User: The target is a PqqD family protein from unclassified Sorangiineae: MGIDADGRVLIAQNVHVREFDGELVILDLAKGDYFGINEIGARLWRGLEMGKSCAELARDLATEYDADPGLLLADLVALTDDFIAKGLVVPRASTG
The starting nanobody, numbered sequentially along the chain, is: DVQLVESGGGLVQAGGSLGLSCAASGTLGNVYSVGWYRQAPGKQREMVATSASDGSTNYADSAKGRFTISRDNAKNTVYLQMNSLKPEDTAVYYCNYVIRLRESLYKFYWGQGTQVTVSS

Predicted complex (target, then binder):
Amino acid sequence: MGIDADGRVLIAQNVHVREFDGELVILDLAKGDYFGINEIGARLWRGLEMGKSCAELARDLATEYDADPGLLLADLVALTDDFIAKGLVVPRASTG
Amino acid sequence: DVQLVESGGGLVQAGGSLGLSCAASGTLGNVYSVGWYRQAPGKQREMVATSASDGSTNYADSAKGRFTISRDNAKNTVYLQMNSLKPEDTAVYYCNYVIRLRESLYKFYWGQGTQVTVSS
Repeated sequence: MGIDADGRVLIAQNVHVREFDGELVILDLAKGDYFGINEIGARLWRGLEMGKSCAELARDLATEYDADPGLLLADLVALTDDFIAKGLVVPRASTG
Repeated sequence: DVQLVESGGGLVQAGGSLGLSCAASGTLGNVYSVGWYRQAPGKQREMVATSASDGSTNYADSAKGRFTISRDNAKNTVYLQMNSLKPEDTAVYYCNYVIRLRESLYKFYWGQGTQVTVSS
């Protein structure tokens, strides 16, 4: 089950991030897992932290990088689905 | 998942040599990089040497010319040859694998560490 393009997420409890050269290291203290995301993934993570949806982020980043927003949206949704599958973010419980 | 087991640590005299190895088991997937880190008492964990999948290596200044990282992909094993050891190299040494899960996402795995003690 994938996140809707307009869906929003919350960062999971006990997840902490540290930035190295535009990339993020994500620490899940509950499970003891460490993840890294590259510079583009870091832009997604920070946007999700701010409460933005993948659709909003795809529009913002497509303009900034002069990129195809539909392809970018698909990539952002897929990466957000991975964050959900790894327990790093959770879909917002309310549909509102 | 991936399990890492370090070995080869021990007590050695200053000026001596020691070889560390790290055996990886489990489902490795796409290995992006491997490396060695160390943590001395009262200090933060620091990089010692890394080896990327493209064959490039990177060493901390304190290790250059004395330490050599190598890997045997057939055995899923990474090595650290340490020569001309100094008391300041005393630390717990941890091996690290970085697995690429997708283009933008990778997962870090760490071993439990092996103690290296260099006496003067």

Expert: All structures and binding outcomes here are computed, not measured.

User: The first step is K107R. In the binder's CDR3, Lys107 packs against the target's Asp33 and Phe35 and forms a salt bridge with Asp33. Where does the variant land relative to the starting design?

Expert: Below it in predicted binding, with no reliable pose. Arginine keeps the positive charge, so the cause is unclear. The starting sequence remains the working design.

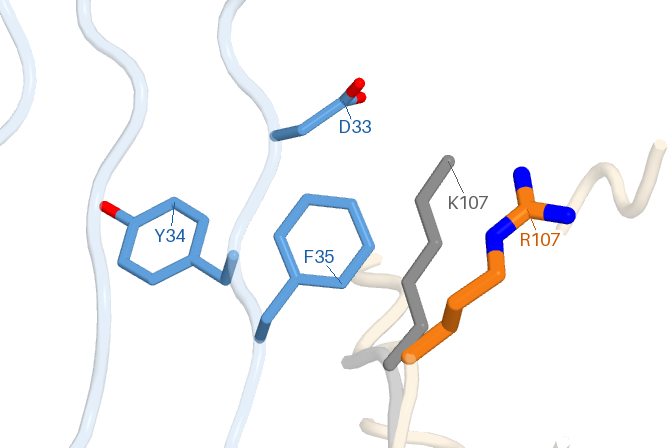
K107R laid onto the earlier pose by Asp33, Tyr34 and Phe35, with the old side chain gray, the new one orange and target residues blue. The close-ups each come from a single predicted structure, whose polar contacts are dashed; the text goes by what most predictions agree on, which may be fewer bonds.

User: Arg102, also in CDR3, lies against the target's helical Ala78 and Leu79 and pairs with Asp82. Does R102F hold on more tightly?

Expert: Seemingly not; its predicted grip loosens greatly, and its placement is uncertain. Phenylalanine probably offers Asp82 no suitable polar partner.

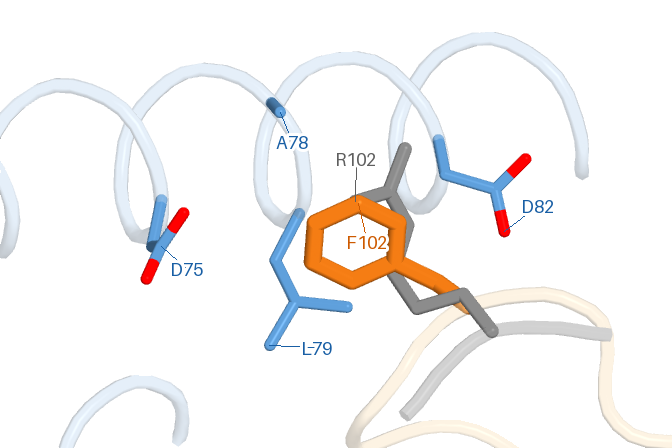
R102F near the target's Ala78, Leu79 and Asp82.

User: CDR3's Tyr106 rests on the target's strand at Gly36, and their backbones share a hydrogen bond. Does Y106H bind less well?

Expert: Yes, less well in the model, with no dependable pose. A smaller, more polar ring may cover Gly36 poorly.

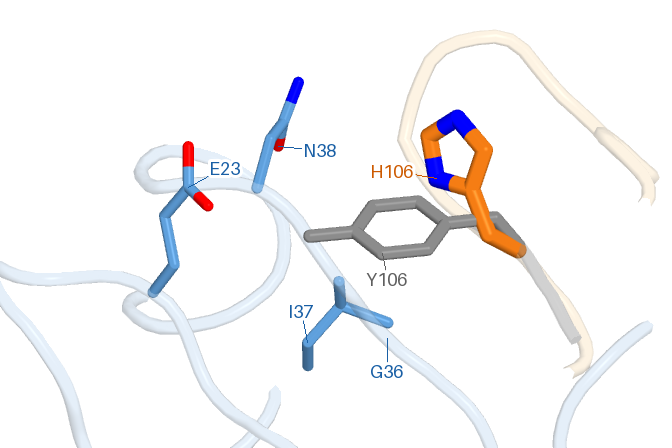
Y106H beside the target's Gly36, Ile37 and Asn38.

User: CDR3's Leu101 only grazes the target's Phe35 and Lys86. Does L101R leave affinity intact?

Expert: No, predicted affinity drops sharply, and no clear pose emerges. Positive charge near Lys86 may be unwelcome, or leucine may help shape the loop.

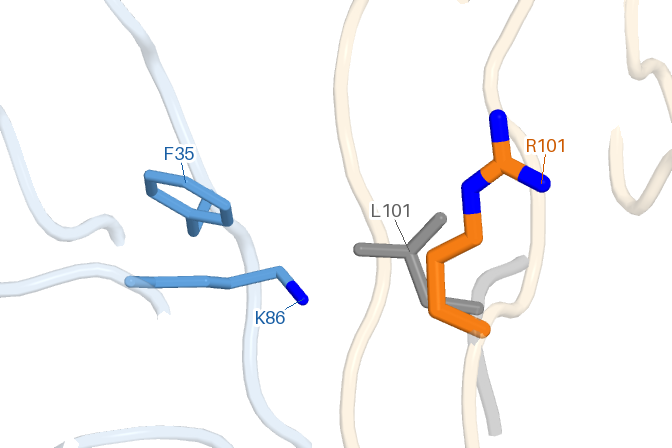
L101R with the target's Phe35 and Lys86.

User: Statement: Y106N, replacing the ring over the target's Gly36, would impair recognition. True?

Expert: True, predicted recognition is impaired, and the pose is uncertain. As with histidine, a smaller polar group seems a poor cover for this flat spot.

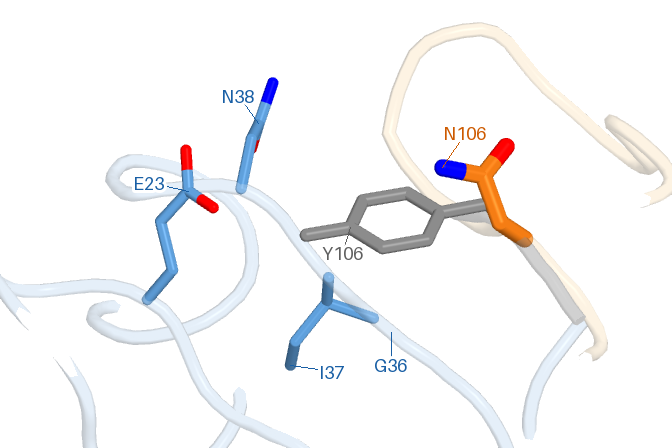
Y106N next to the target's Gly36, Ile37 and Asn38.

User: L101N replaces the leucine that brushes the target's Phe35 and Lys86. Is this version a better binder?

Expert: No, it is predicted to be far poorer, with no settled pose. Asparagine is neutral, so repulsion cannot explain both results here. Losing the hydrophobic side chain is the likelier common cause.

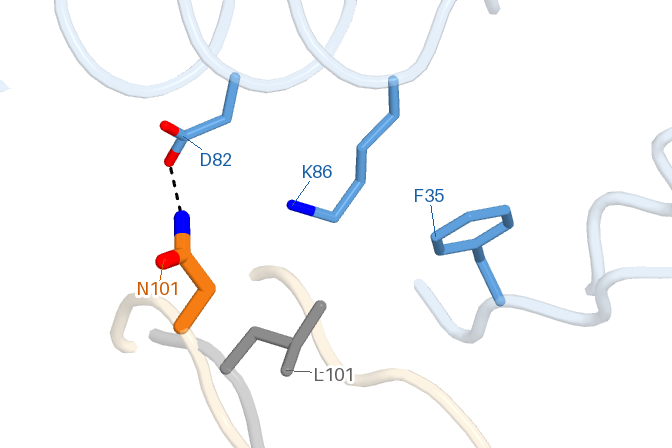
L101N near the target's Phe35, Asp82 and Lys86.

User: CDR3's Ser104 hydrogen-bonds to the target's loop residue Asn38, both backbone to backbone and through a further bond. Where does S104L land?

Expert: Far below the working design in the predictions, without a trustworthy pose. Leucine lacks serine's hydroxyl and may crowd the approach to Asn38.

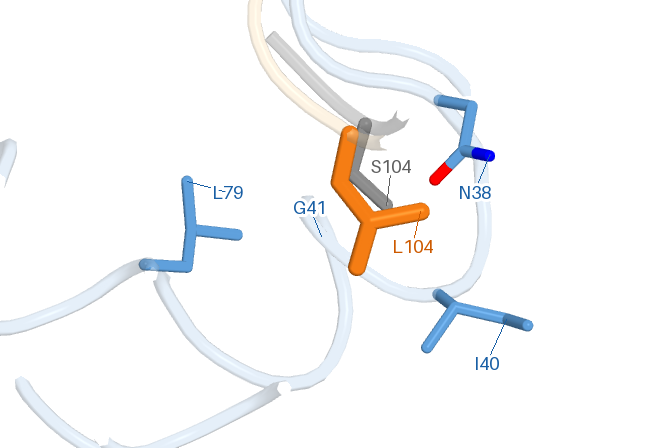
S104L among the target's Asn38, Ile40, Gly41 and Leu79.

User: S104Y swaps that same partner of the target's Asn38 for a larger hydroxyl-bearing residue. Does it hold on more tightly?

Expert: Seemingly not; the modelled grip loosens and the pose is unresolved. Tyrosine's hydroxyl sits much farther out, so this site probably needs a small residue.

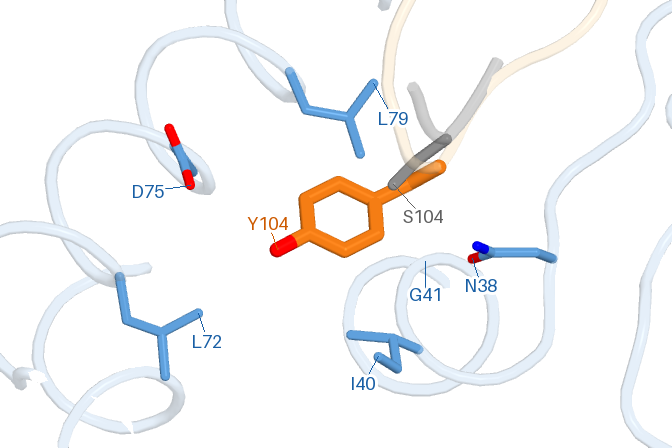
S104Y with the target's Asn38, Asp75 and Leu79.

User: CDR3's Phe108 packs on the target's Tyr34, Phe35 and Gly36, with a backbone hydrogen bond to Tyr34. Does F108I bind less well?

Expert: No, it is predicted to bind better, and it becomes the working design. Ile108 keeps the backbone bond and the packing on Tyr34 and Phe35, and touches the target's Val25 instead of Gly36. The binder's Leu105 loses contact with Ile37. Isoleucine's branched shape may suit strand pairing while still filling this hydrophobic patch.

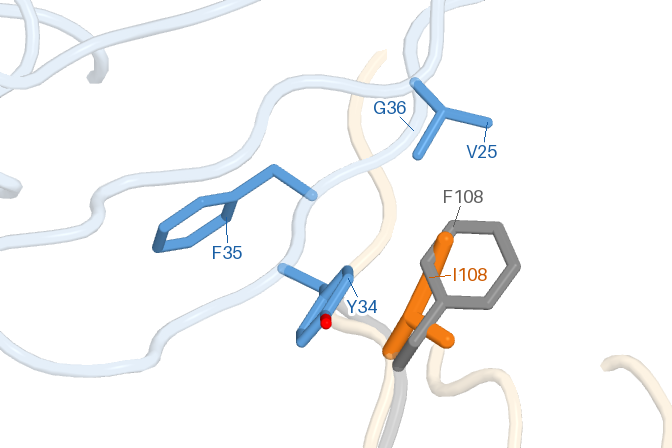
F108I against the target's Val25, Tyr34, Phe35 and Gly36.

User: With Ile108 in place, Lys107 still meets the target's Asp33 and Phe35. Does K107R now leave affinity intact?

Expert: Yes, predicted affinity is intact. Arg107 reproduces the packing and the Asp33 salt bridge, but gains nothing, so lysine stays. The earlier loss suggests that tolerance for this mutation depends on the surrounding loop.

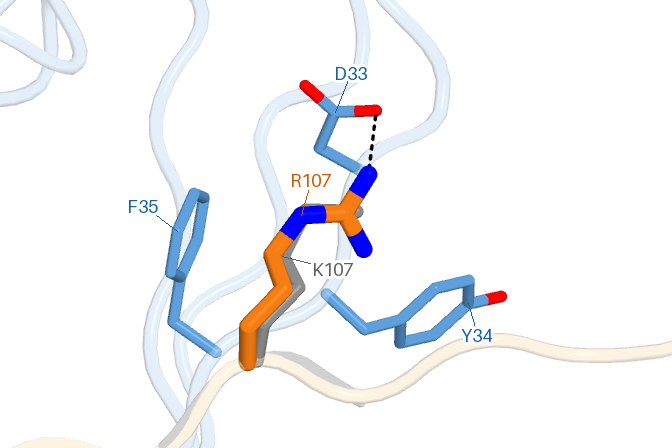
K107R beside the target's Asp33, Tyr34 and Phe35.

User: Statement: K107W, replacing the lysine paired with the target's Asp33, would impair recognition. True?

Expert: True, it is severely impaired in the model, which finds no convincing pose. Tryptophan cannot form the salt bridge, and its bulk may fit badly.

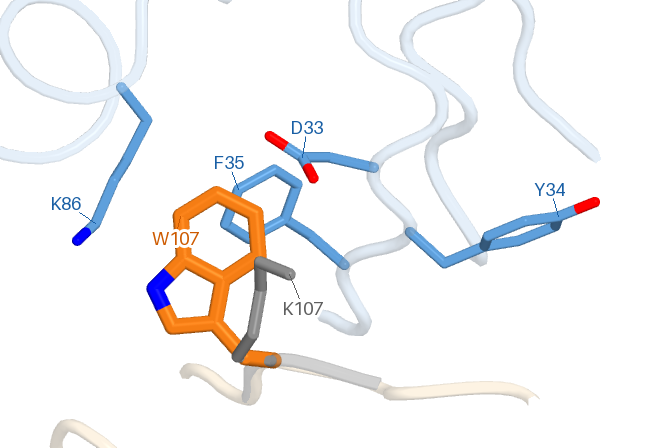
K107W laid onto the earlier pose near the target's Asp33, Phe35 and Lys86.

User: K107I puts an aliphatic residue where lysine meets the target's Asp33 and Phe35. Is it a better binder?

Expert: No, it is expected to be much poorer, again with an uncertain pose. Hydrophobic packing alone apparently cannot replace a long, positive side chain.

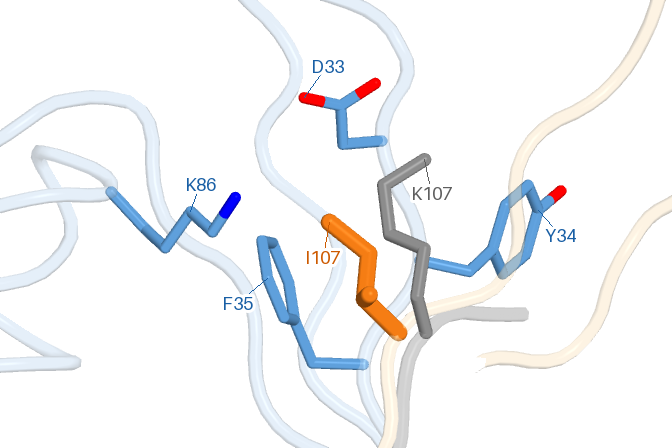
K107I by the target's Asp33, Phe35 and Lys86.

User: Y106F removes the hydroxyl from the ring lying on the target's Gly36. Where does it land?

Expert: Above the working design in predicted binding, so it is carried forward. Phe106 keeps the same backbone bond and packing, so the contacts do not explain the gain. Together with the histidine and asparagine results, it suggests a preference for a large, nonpolar ring.

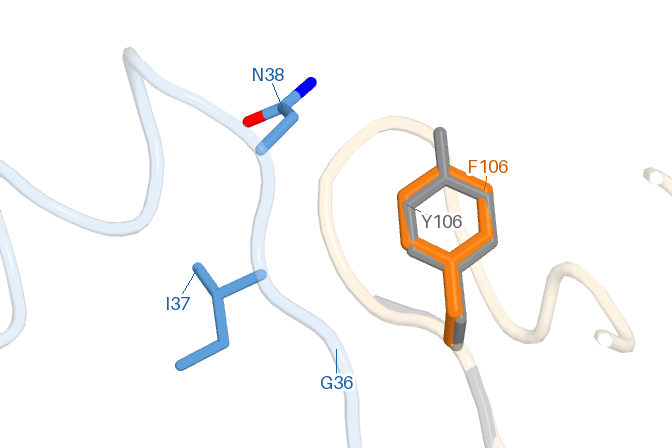
Y106F with the target's Gly36, Ile37 and Asn38.

User: Val31, in the binder's CDR1, has no consistent target contact. Does V31I hold on more tightly?

Expert: Seemingly not; its predicted grip stays similar. The binder's Leu101 now packs on Phe35, but Ile31 stays off the interface, which probably explains the indifference. Valine stays.

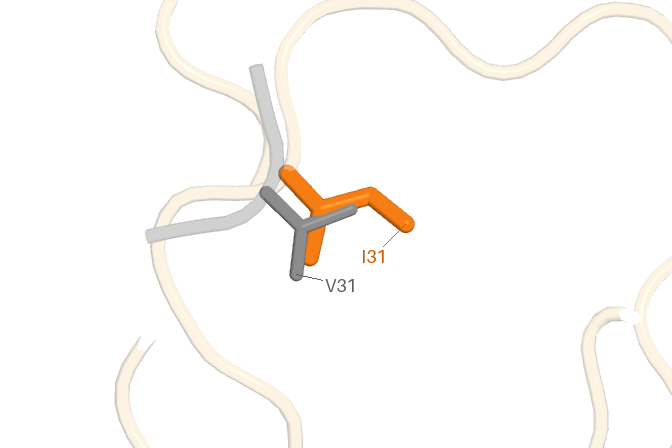
V31I, with no target residue close enough to draw.

User: CDR3's Glu103 has a backbone hydrogen bond to the target's Asn38. Does E103K bind less well?

Expert: No, just as well in the model. Lys103 trades that bond for a salt bridge with the target's Asp75. The binder's Leu101 gains packing on Phe35 and Ser104 on Leu79, while Arg102 leaves Ala78 and Leu79. Gains and losses may cancel, and the mutation is not kept.

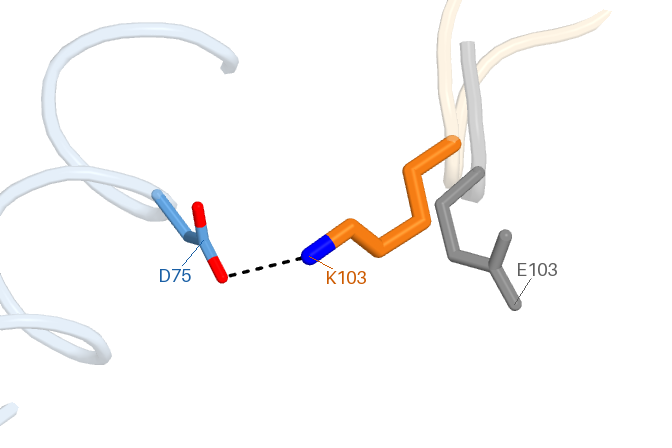
E103K with the target's Asp75.

User: Arg102 now packs on the target's Ala78, Leu79 and Asp82, keeping its salt bridge. Does R102H leave affinity intact?

Expert: Yes, computed affinity holds. His102 touches Leu79 and Asp82 without a salt bridge. The binder's Leu101 picks up Phe35, and Ser104 replaces Leu105 against Leu79. The charge pair seems dispensable if the residue is polar, though the working design is unchanged.

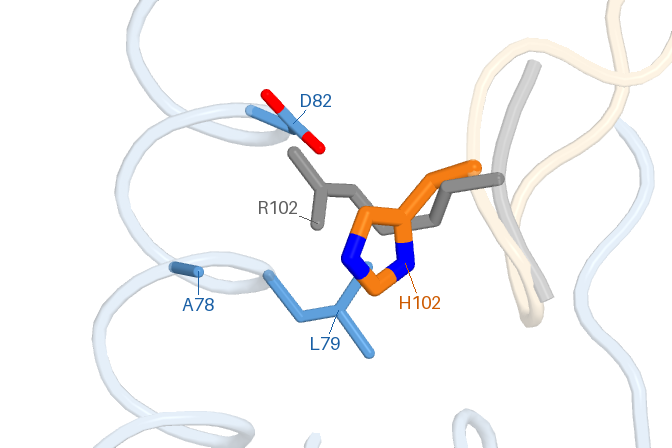
R102H near the target's Ala78, Leu79 and Asp82.

User: Ile108 currently packs on the target's Tyr34 and Phe35 and bonds to Tyr34's backbone. Statement: I108V would impair recognition. True?

Expert: True, the predicted loss is large. Val108 keeps both interactions with Tyr34 but no longer reaches Phe35, although the binder's Leu101 gains that contact. Valine is branched too, so side-chain reach probably matters as well as shape.

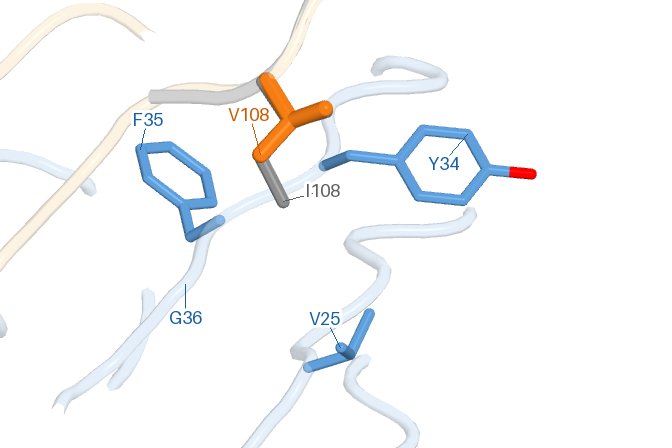
I108V beside the target's Val25, Tyr34 and Phe35.

User: I108D replaces that isoleucine against the target's Tyr34 and Phe35 with an acid. Is it a better binder?

Expert: No, it is far poorer by prediction, with no reliable pose. A short, charged side chain is probably costly in this hydrophobic patch. Ile108 stays.

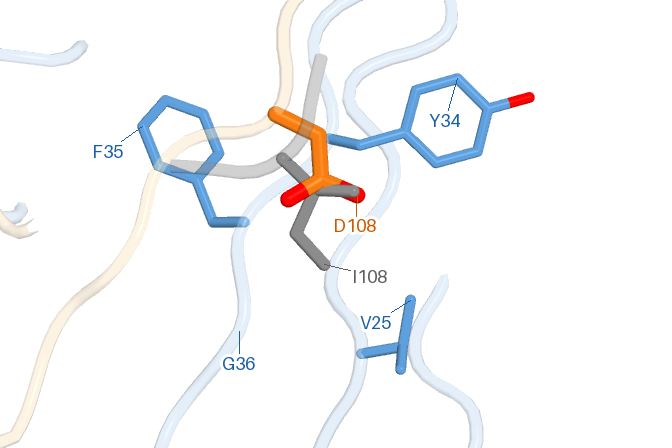
I108D near the target's Val25, Tyr34 and Phe35.

User: R102Q replaces the arginine that packs on the target's Ala78, Leu79 and Asp82 and salt-bridges to Asp82. Where does it land?

Expert: Above the working design in predicted binding, and it is kept. Gln102 gives up the packing and salt bridge for a hydrogen bond to Asp82. The binder's Leu101 packs on Phe35 and Ser104 on Leu79, but both also do so with histidine, which brings no gain. A well-placed neutral hydrogen bond may be the difference.

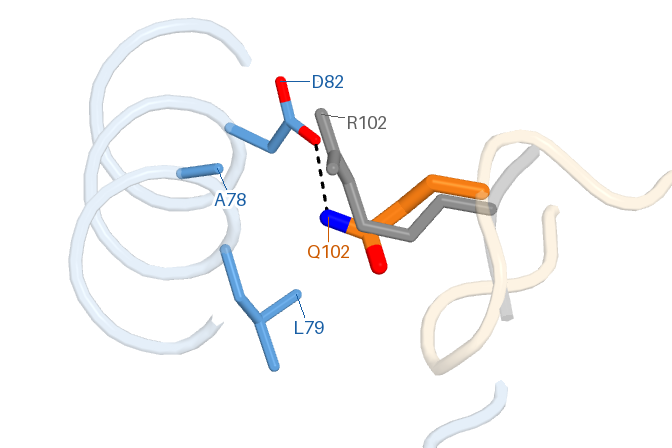
R102Q with the target's Ala78, Leu79 and Asp82.

User: Which design is best overall, and what does this target want?

Expert: The best combines F108I, Y106F and R102Q. It is predicted to bind far better than the start, with a confidently modelled interface.

Its sequence is: DVQLVESGGGLVQAGGSLGLSCAASGTLGNVYSVGWYRQAPGKQREMVATSASDGSTNYADSAKGRFTISRDNAKNTVYLQMNSLKPEDTAVYYCNYVIRLQESLFKIYWGQGTQVTVSS

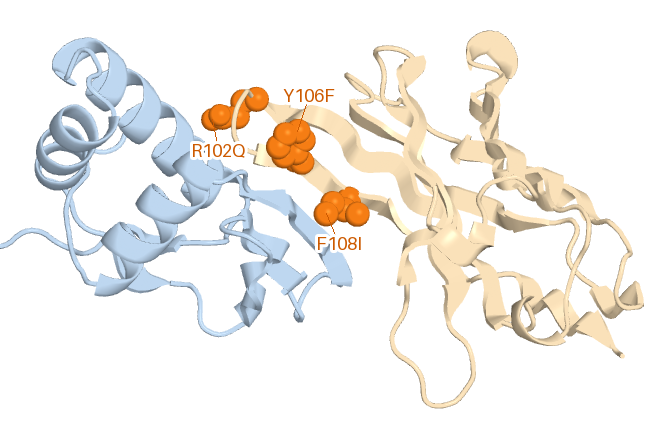
The whole final complex, with the target pale blue, the binder pale orange and the mutated side chains as orange spheres.

The predictions favor a CDR3 that runs along the target's strand and adjoining loop, with backbone bonds from binder positions 108, 106 and 104 to Tyr34, Gly36 and Asn38. The binder's Leu101 and Leu105 add packing on Phe35, and framework Trp110 on Tyr34.

For side chains, they favor isoleucine at 108, hydrophobic and long enough to reach Phe35, and phenylalanine at 106 over Gly36. Position 107 suits a long positive residue facing Asp33, most dependably lysine. Position 104 suits a small serine beside Asn38, and 102 a polar partner for Asp82, with glutamine the best of those tried.

They disfavor polar replacements for Leu101, phenylalanine at 102, bulk at 104, smaller polar residues at 106, uncharged hydrophobes at 107, and short or acidic side chains at 108.